# Side-chain edits in a minibinder against an HrcA C-terminal domain protein

Target sequence: MNRVIQEAISLARQAFDDRVASENNLMISGEEQLIDIPDLSNNETLRRLLGSFKTKQDLLDLLERSLGIEGIKIFIGEESGYKAFADCSVVTAPFCREGERVGTLGVVGPTRMDYEGIIPIVDITARLLSNALSS

Starting binder sequence: NSGDTYMMPILVKDPNGIDFYLVASARSEKLIYRVKEILRELFEENGLTEEFEEGEKLFEEYMKEKRQ

Predicted structure:
């Protein structure tokens, strides 16, 4: 793992632990699907998903919907509203320019991905983008 | 822009974990290109240039399809 990404993960895990304790900015949709759906560990589904223009449009629609939501949002399986992501989870966070939300950072991975590791990555990367866009 | 959201996917391989795609969207073409360059610097400083270039290929594919 690279030094800067390792530093970002370390900082994000510390920030995530603090934010989980306060949790008013965390929204989870589809948590019950983790119980009903077996772990999908192969990445071929992810590569196929992002090779399709239709799937890219669906992902963009999801990211755009998330822009209106403050904080981190987690879509598990079909809770995203798209069959194409039935075996995936999407974790999103908005990023800002001068206090205005102007975009969304997301992670797409298998439903059983390491949410505790992924949430801080999304959070800290969105914060880095916001700082860079506002400086 | 035309009111569309722009996307840039980047594959992140984690040898100690599960691979995933990092994606970004922004409300204008100017913003997403700015985001792309910020992420390029992050990935290049971490020795992930090839991963970023793979994502850049997918981004350009999407932009070409979107403009058609």
């Amino acid at each position: 793992m690279n030094r800067v990404i390792q530093e970002a993960i370390s900082l994000a895990r510390q920030a995530f632990d603090d934010r989980v304790a306060s949790e008013n900015n965390l929204m989870i949709s589809g948590e019950e699907q983790l119980i009903d759906i077996p772990d999908l560990s192969n990445n071929e589904t992810l590569r196929r998903l992002l090779g399709s223009f239709k799937t890219k449009q669906d992902l963009l629609d999801l990211l755009e919907r998330s822009l209106g939501i403050e904080g981190i949002k987690i879509f598990i399986g079909e809770e995203s509203g798209y069959k194409a992501f039935a075996d995936c989870s999407v974790v999103t966070a908005p990023f800002c320019r001068e206090g205005e939300r102007v975009g969304t950072l997301g992670v797409v991975g298998p439903t059983r991905m390491d949410y505790e590791g992924i949430i801080p990555i999304v959070d800290i990367t969105a914060r880095l983008l916001s700082n860079a866009l506002s400086s | 822009n035309s009111g569309d959201t722009y996307m840039m996917p980047i594959l992140v391989k984690d040898p100690n974990g599960i691979d995933f795609y990092l994606v970004a969207s922004a409300r204008s073409e100017k913003l997403i290109y700015r985001v792309k360059e910020i992420l390029r610097e992050l990935f290049e400083e971490n020795g992930l240039t090839e991963e970023f270039e793979e994502g850049e290929k997918l981004f350009e594919e999407y932009m070409k399809e979107k403009r058609q």

The target is a heat-inducible transcription repressor HrcA C-terminal domain-containing protein from Gammaproteobacteria, and the binder has 68 residues. All structures and binding outcomes described here are computed predictions, not measurements.

The site is an exposed strand edge flanked by helices. The binder's second strand pairs with it through backbone hydrogen bonds to target T104, G106 and V108. On one side, binder M7, Y21, V23 and Y62 cover a surface that includes target L46, L50, F53, L59 and L60. On the other, binder F20 and L22 meet target V107 and L105, while the binder's first helix lies against target L129, A132 and L133. Each variant carries one binder edit and is compared with the baseline, the best design so far.

## 1. Y21F

Y21F leaves predicted binding about unchanged and is not kept. Without its hydroxyl, this second-strand ring still rests on target L46 and L50, and the backbone bond to target V108 persists. The pose shifts and the ring also reaches target L59 and V108, to no net benefit. The hydroxyl appears dispensable.

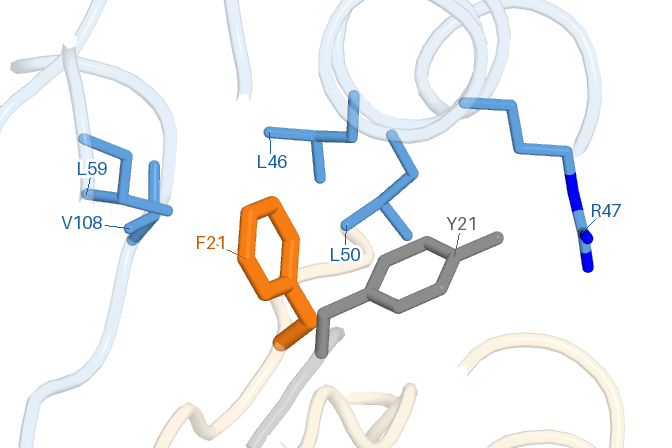
Y21F near target L46, L50, L59 and V108, with the old side chain gray, the new one orange and target residues blue. In every panel, a dashed line is a polar contact in that particular model; the discussion ignores those that don't recur across predictions.

## 2. L39R

Predicted affinity falls sharply with L39R, so the baseline stands. The leucine, in the first helix, lies against target L129. The variant cannot be placed reliably on the target, leaving its contacts unknown. A plausible cause is the cost of pressing a charged group onto a nonpolar surface.

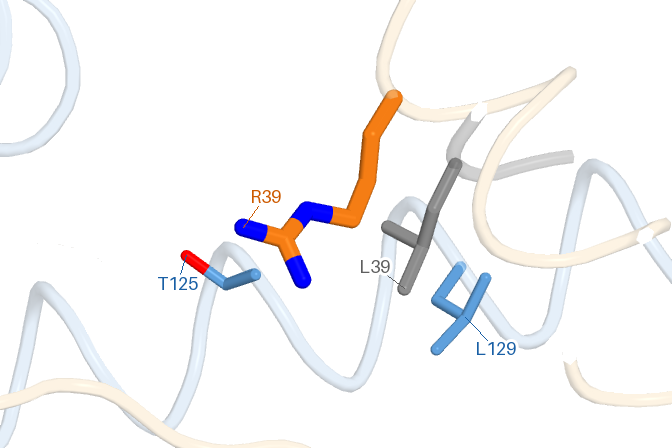
L39R beside target T125 and L129.

## 3. S25G

S25G makes little difference to computed binding and is set aside. Glycine gives up serine's contact with target L63 but preserves the second strand's backbone bond to target T104. That bond needs no side chain, which may explain the tolerance.

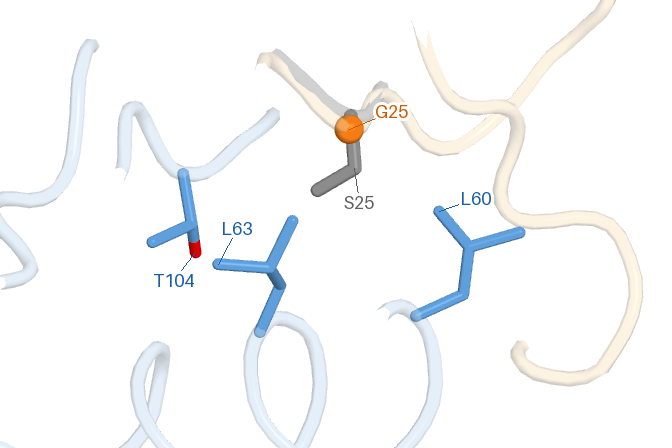
S25G with target L60, L63 and T104.

## 4. L42I

L42I is computed to be neutral and is not adopted. The first-helix leucine has no consistent partner, whereas isoleucine touches target I9 and L128. The hydrophobic match is reasonable, but added contact alone does not make a better design.

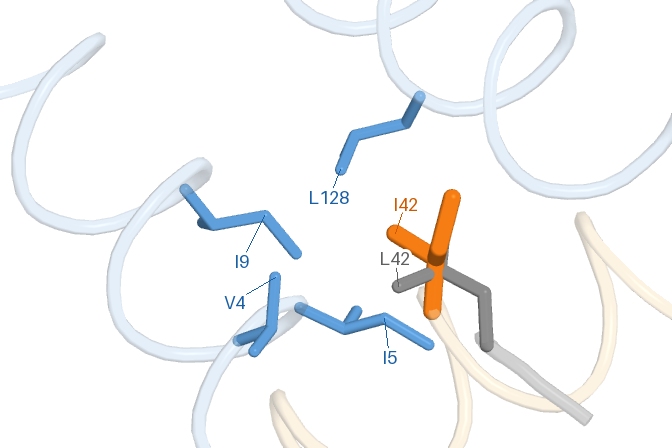
L42I near target V4, I5, I9 and L128.

## 5. F20M

With F20M, predicted affinity holds steady, and phenylalanine stays. Methionine retains this second-strand position's packing against target V107 and I118 and extends to target G109 and M113. A flexible nonpolar chain seems able to stand in for the ring.

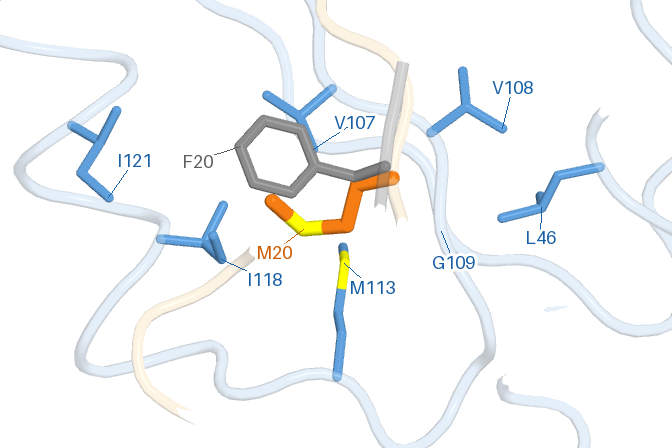
F20M among target V107, G109, M113 and I118.

## 6. N46Q

Predicted binding is essentially unchanged by N46Q, which is dropped. The first-helix asparagine only grazes target V4, and the longer glutamine finds no lasting contact. Neither amide appears to contribute much in this pose.

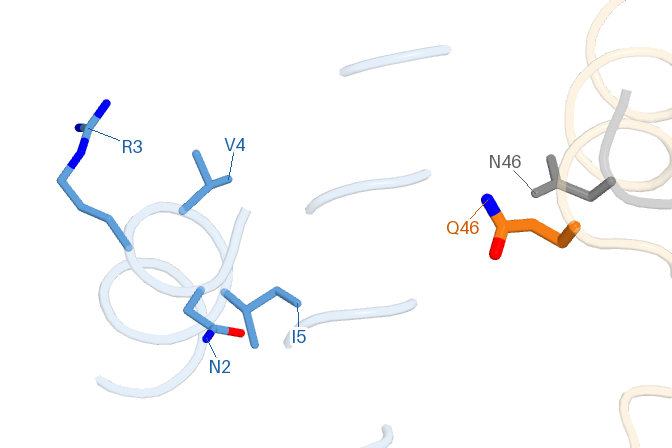
N46Q near target N2, R3, V4 and I5.

## 7. D19T

D19T leaves computed binding about level and is not retained. The loop aspartate both touches and hydrogen-bonds to target N43; threonine keeps the contact without the bond. That bond may be worth little, as is common where water competes for polar groups.

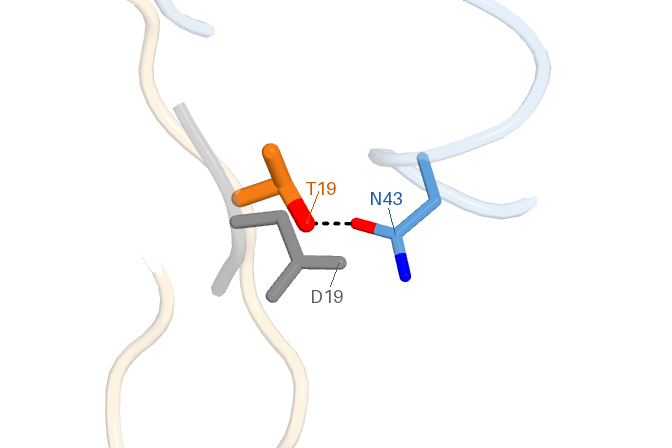
D19T beside target N43.

## 8. D19S

D19S is also computed to be neutral, so aspartate remains. Serine stays against target N43 but hydrogen-bonds to the backbone of target S41 instead. Together with the threonine variant, this suggests that the position does not need a negative charge.

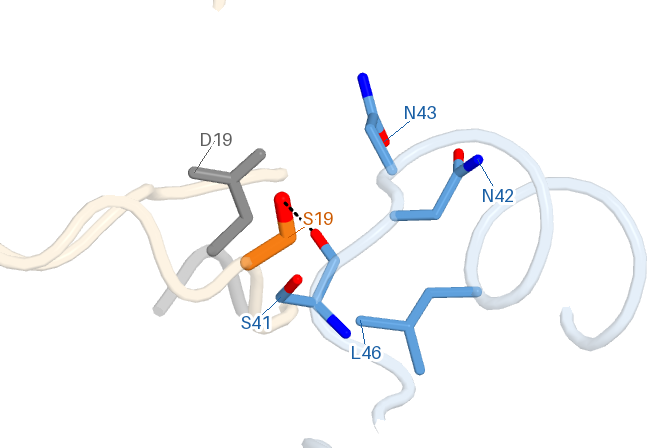
D19S with target S41, N42, N43 and L46.

## 9. L39M

Predicted affinity barely moves with L39M, and the baseline stays. Methionine preserves leucine's contact with target L129 and adds target T125. Since arginine is also long and flexible but fares far worse, nonpolar character probably matters more here than exact shape.

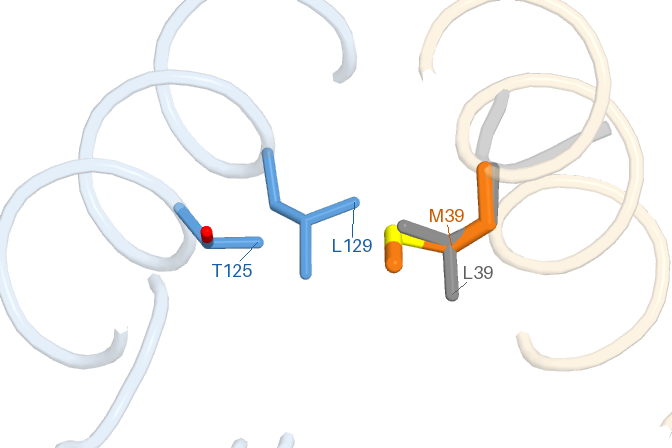
L39M beside target T125 and L129.

## 10. L22N

L22N is computed to be strongly unfavorable and is discarded. Leucine, in the middle of the second strand, packs against target L105, whereas asparagine merely brushes target G106 and V107. The loss likely reflects both the missing hydrophobic contact and a polar amide in nonpolar surroundings.

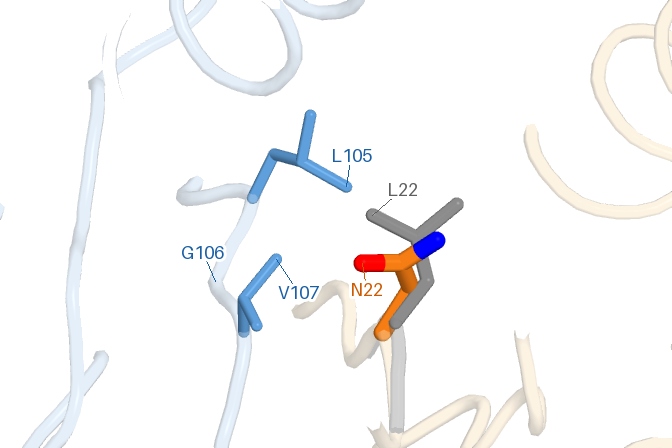
L22N with target L105, G106 and V107.

## 11. T5S

Computed binding goes up with T5S, and this variant becomes the baseline. In the loop near the binder's N terminus, serine keeps threonine's hydrogen bond to target E64 but loses its contact with target L60. Elsewhere, binder L11 meets target R47 and binder L31 meets target L133, while binder V23 stops packing against target G106. A small repositioning may help, but the local contacts do not explain the gain.

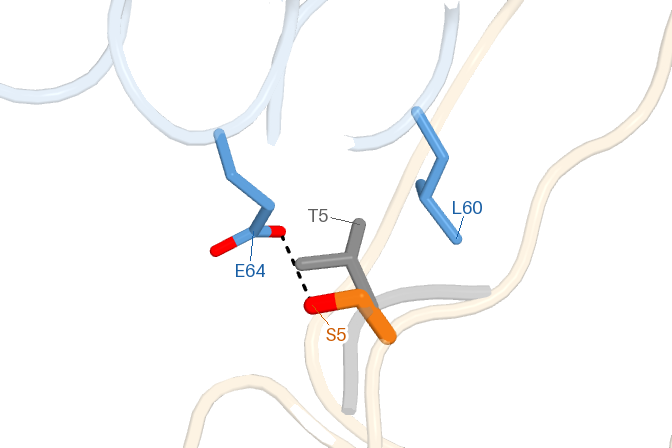
T5S beside target L60 and E64.

## 12. P15V

Adding P15V to the T5S baseline reduces predicted binding, so proline stays. Neither residue holds a consistent contact with the target from this loop, although binder L11 and Y21 both lose touch with target R47. Proline restricts the backbone and may support a useful loop shape.

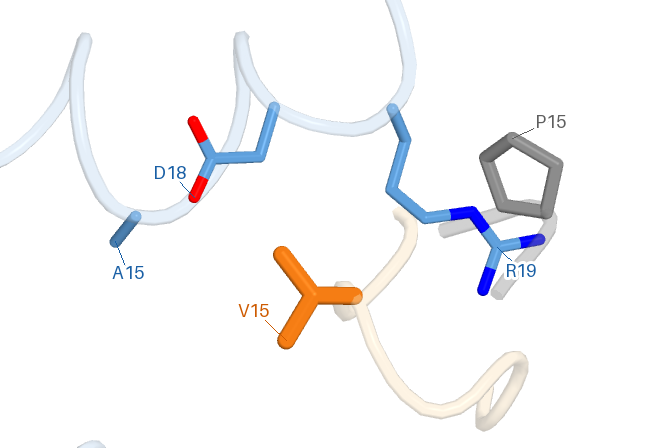
P15V near target A15, D18 and R19, with the old binder superimposed on the new pose.

## 13. L48F

Predicted affinity falls with L48F, and the edit is rejected. This second-helix leucine touches target I5 in the starting design but has no stable partner in the current baseline, and phenylalanine finds none either. The salt bridge from binder E65 to target K56 disappears, as does the contact of binder L11 with target R47. The larger ring may act indirectly by disturbing the binder's own packing.

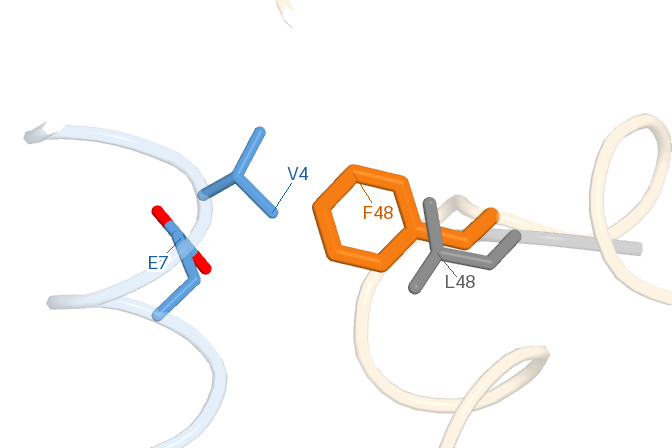
L48F near target V4 and E7.

## 14. D14T

D14T improves predicted binding and joins T5S in the baseline. The loop aspartate makes no regular contact, whereas threonine rests on target F16. An uncharged side chain with a methyl group plausibly suits that ring better than a carboxylate does.

Binder F20 also reaches target F16, binder V35 meets target L133, and binder S25 adds a hydrogen bond to the backbone of target T104. Binder R27 loses its backbone bond to target V102, and binder L42 leaves target L128, so the gain may not be purely local.

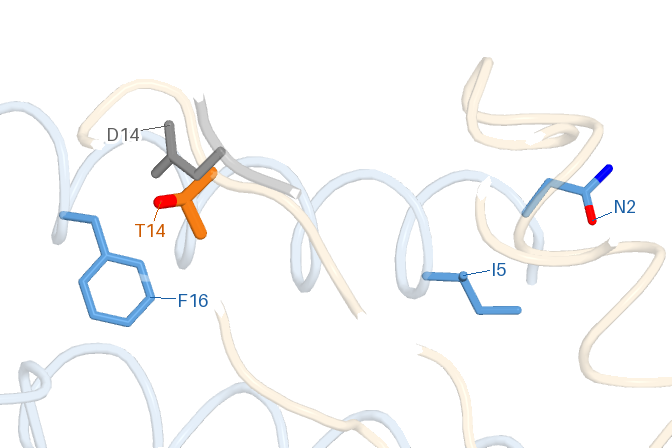
D14T with target N2, I5 and F16.

## 15. N46L

N46L has no appreciable effect on computed binding and is not carried forward. In this baseline, the asparagine lies against target Q6 and I9; leucine engages target R13 and F16 instead. Meanwhile binder T14 and F20 both lose target F16, so the new packing may simply replace the old.

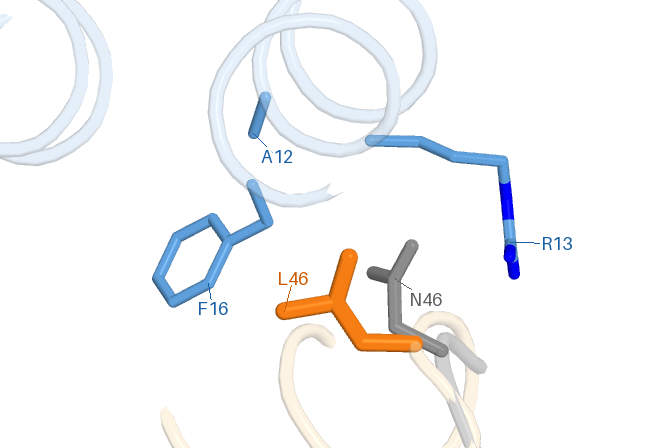
N46L near target A12, R13 and F16, with the old binder superimposed on the new pose.

## 16. S25H

Predicted affinity stays about the same with S25H, and serine is retained. Histidine keeps the contact with target L63 and the bonds to target T104, spreads onto target L60 and L67, and hydrogen-bonds to target E64. Binder S5 loses its own bond to that glutamate, which may offset the additions. With glycine also tolerated earlier, side-chain size seems to matter little here.

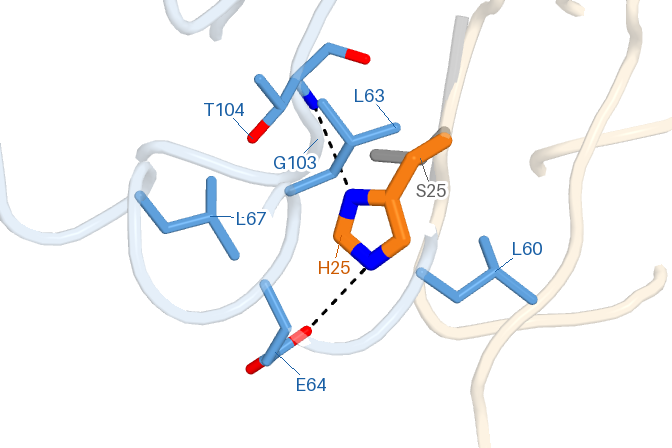
S25H among target L60, L63, E64, L67 and T104.

## 17. Y21S

Computed binding goes down steeply with Y21S, which is not kept. Serine preserves the backbone bond to target V108 and contact with target L46, and forms hydrogen bonds to target N42 and N43, but no longer reaches target L50. Given that phenylalanine is tolerated, the likely loss is the ring's hydrophobic bulk, which the new polar bonds do not replace.

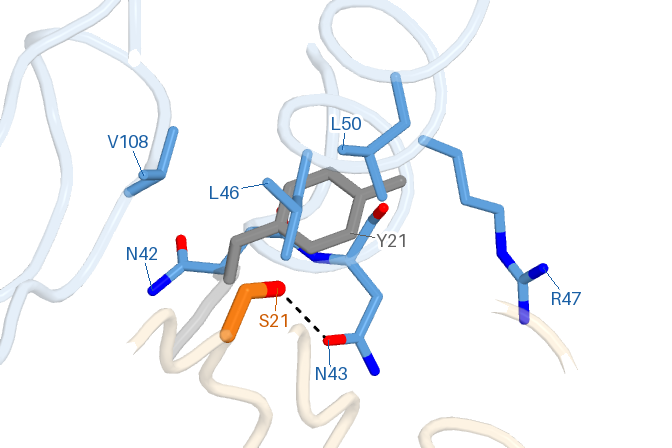
Y21S with target N42, N43, L46, L50 and V108.

## The final design and what the target favors

Best design overall: NSGDSYMMPILVKTPNGIDFYLVASARSEKLIYRVKEILRELFEENGLTEEFEEGEKLFEEYMKEKRQ

This design carries T5S and D14T. Its predicted binding is greatly improved over the start, and its interface is modelled with confidence. Binder S5 touches target L60 here, so shedding that contact is not a lasting feature of T5S.

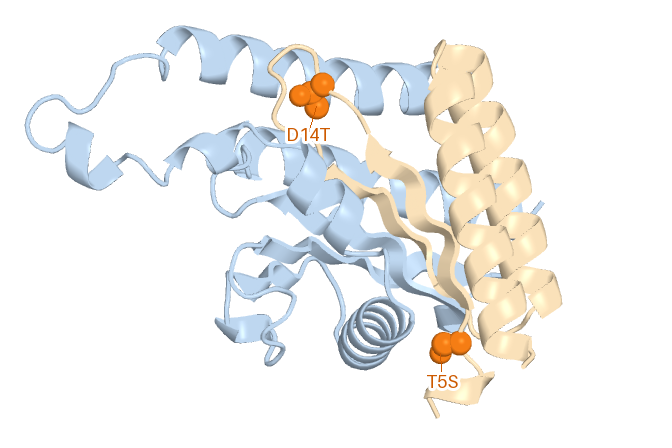
The final complex, with the target pale blue, the binder pale orange and side chains that differ from the start as orange spheres.

The predictions favor a binder strand paired with target T104, G106 and V108, with hydrophobic packing on both sides. The clearest preferences are an aromatic ring at binder position 21 against target L46 and L50, leucine at 22 against target L105, and leucine or methionine at 39 against target L129. Phenylalanine and methionine both serve at 20. Binder M7, V23, V35, I38 and Y62 also line the interface, but their preferences are untested.

In the binder's loops, the predictions favor serine at 5 beside target E64, threonine at 14 against target F16, and proline over valine at 15. Binder positions 19, 25, 42 and 46 accept the alternatives tried without benefit, even when contacts are added. The predictions argue against phenylalanine at 48 and, most strongly, against trading the hydrophobic side chains at 21, 22 and 39 for small polar or charged ones.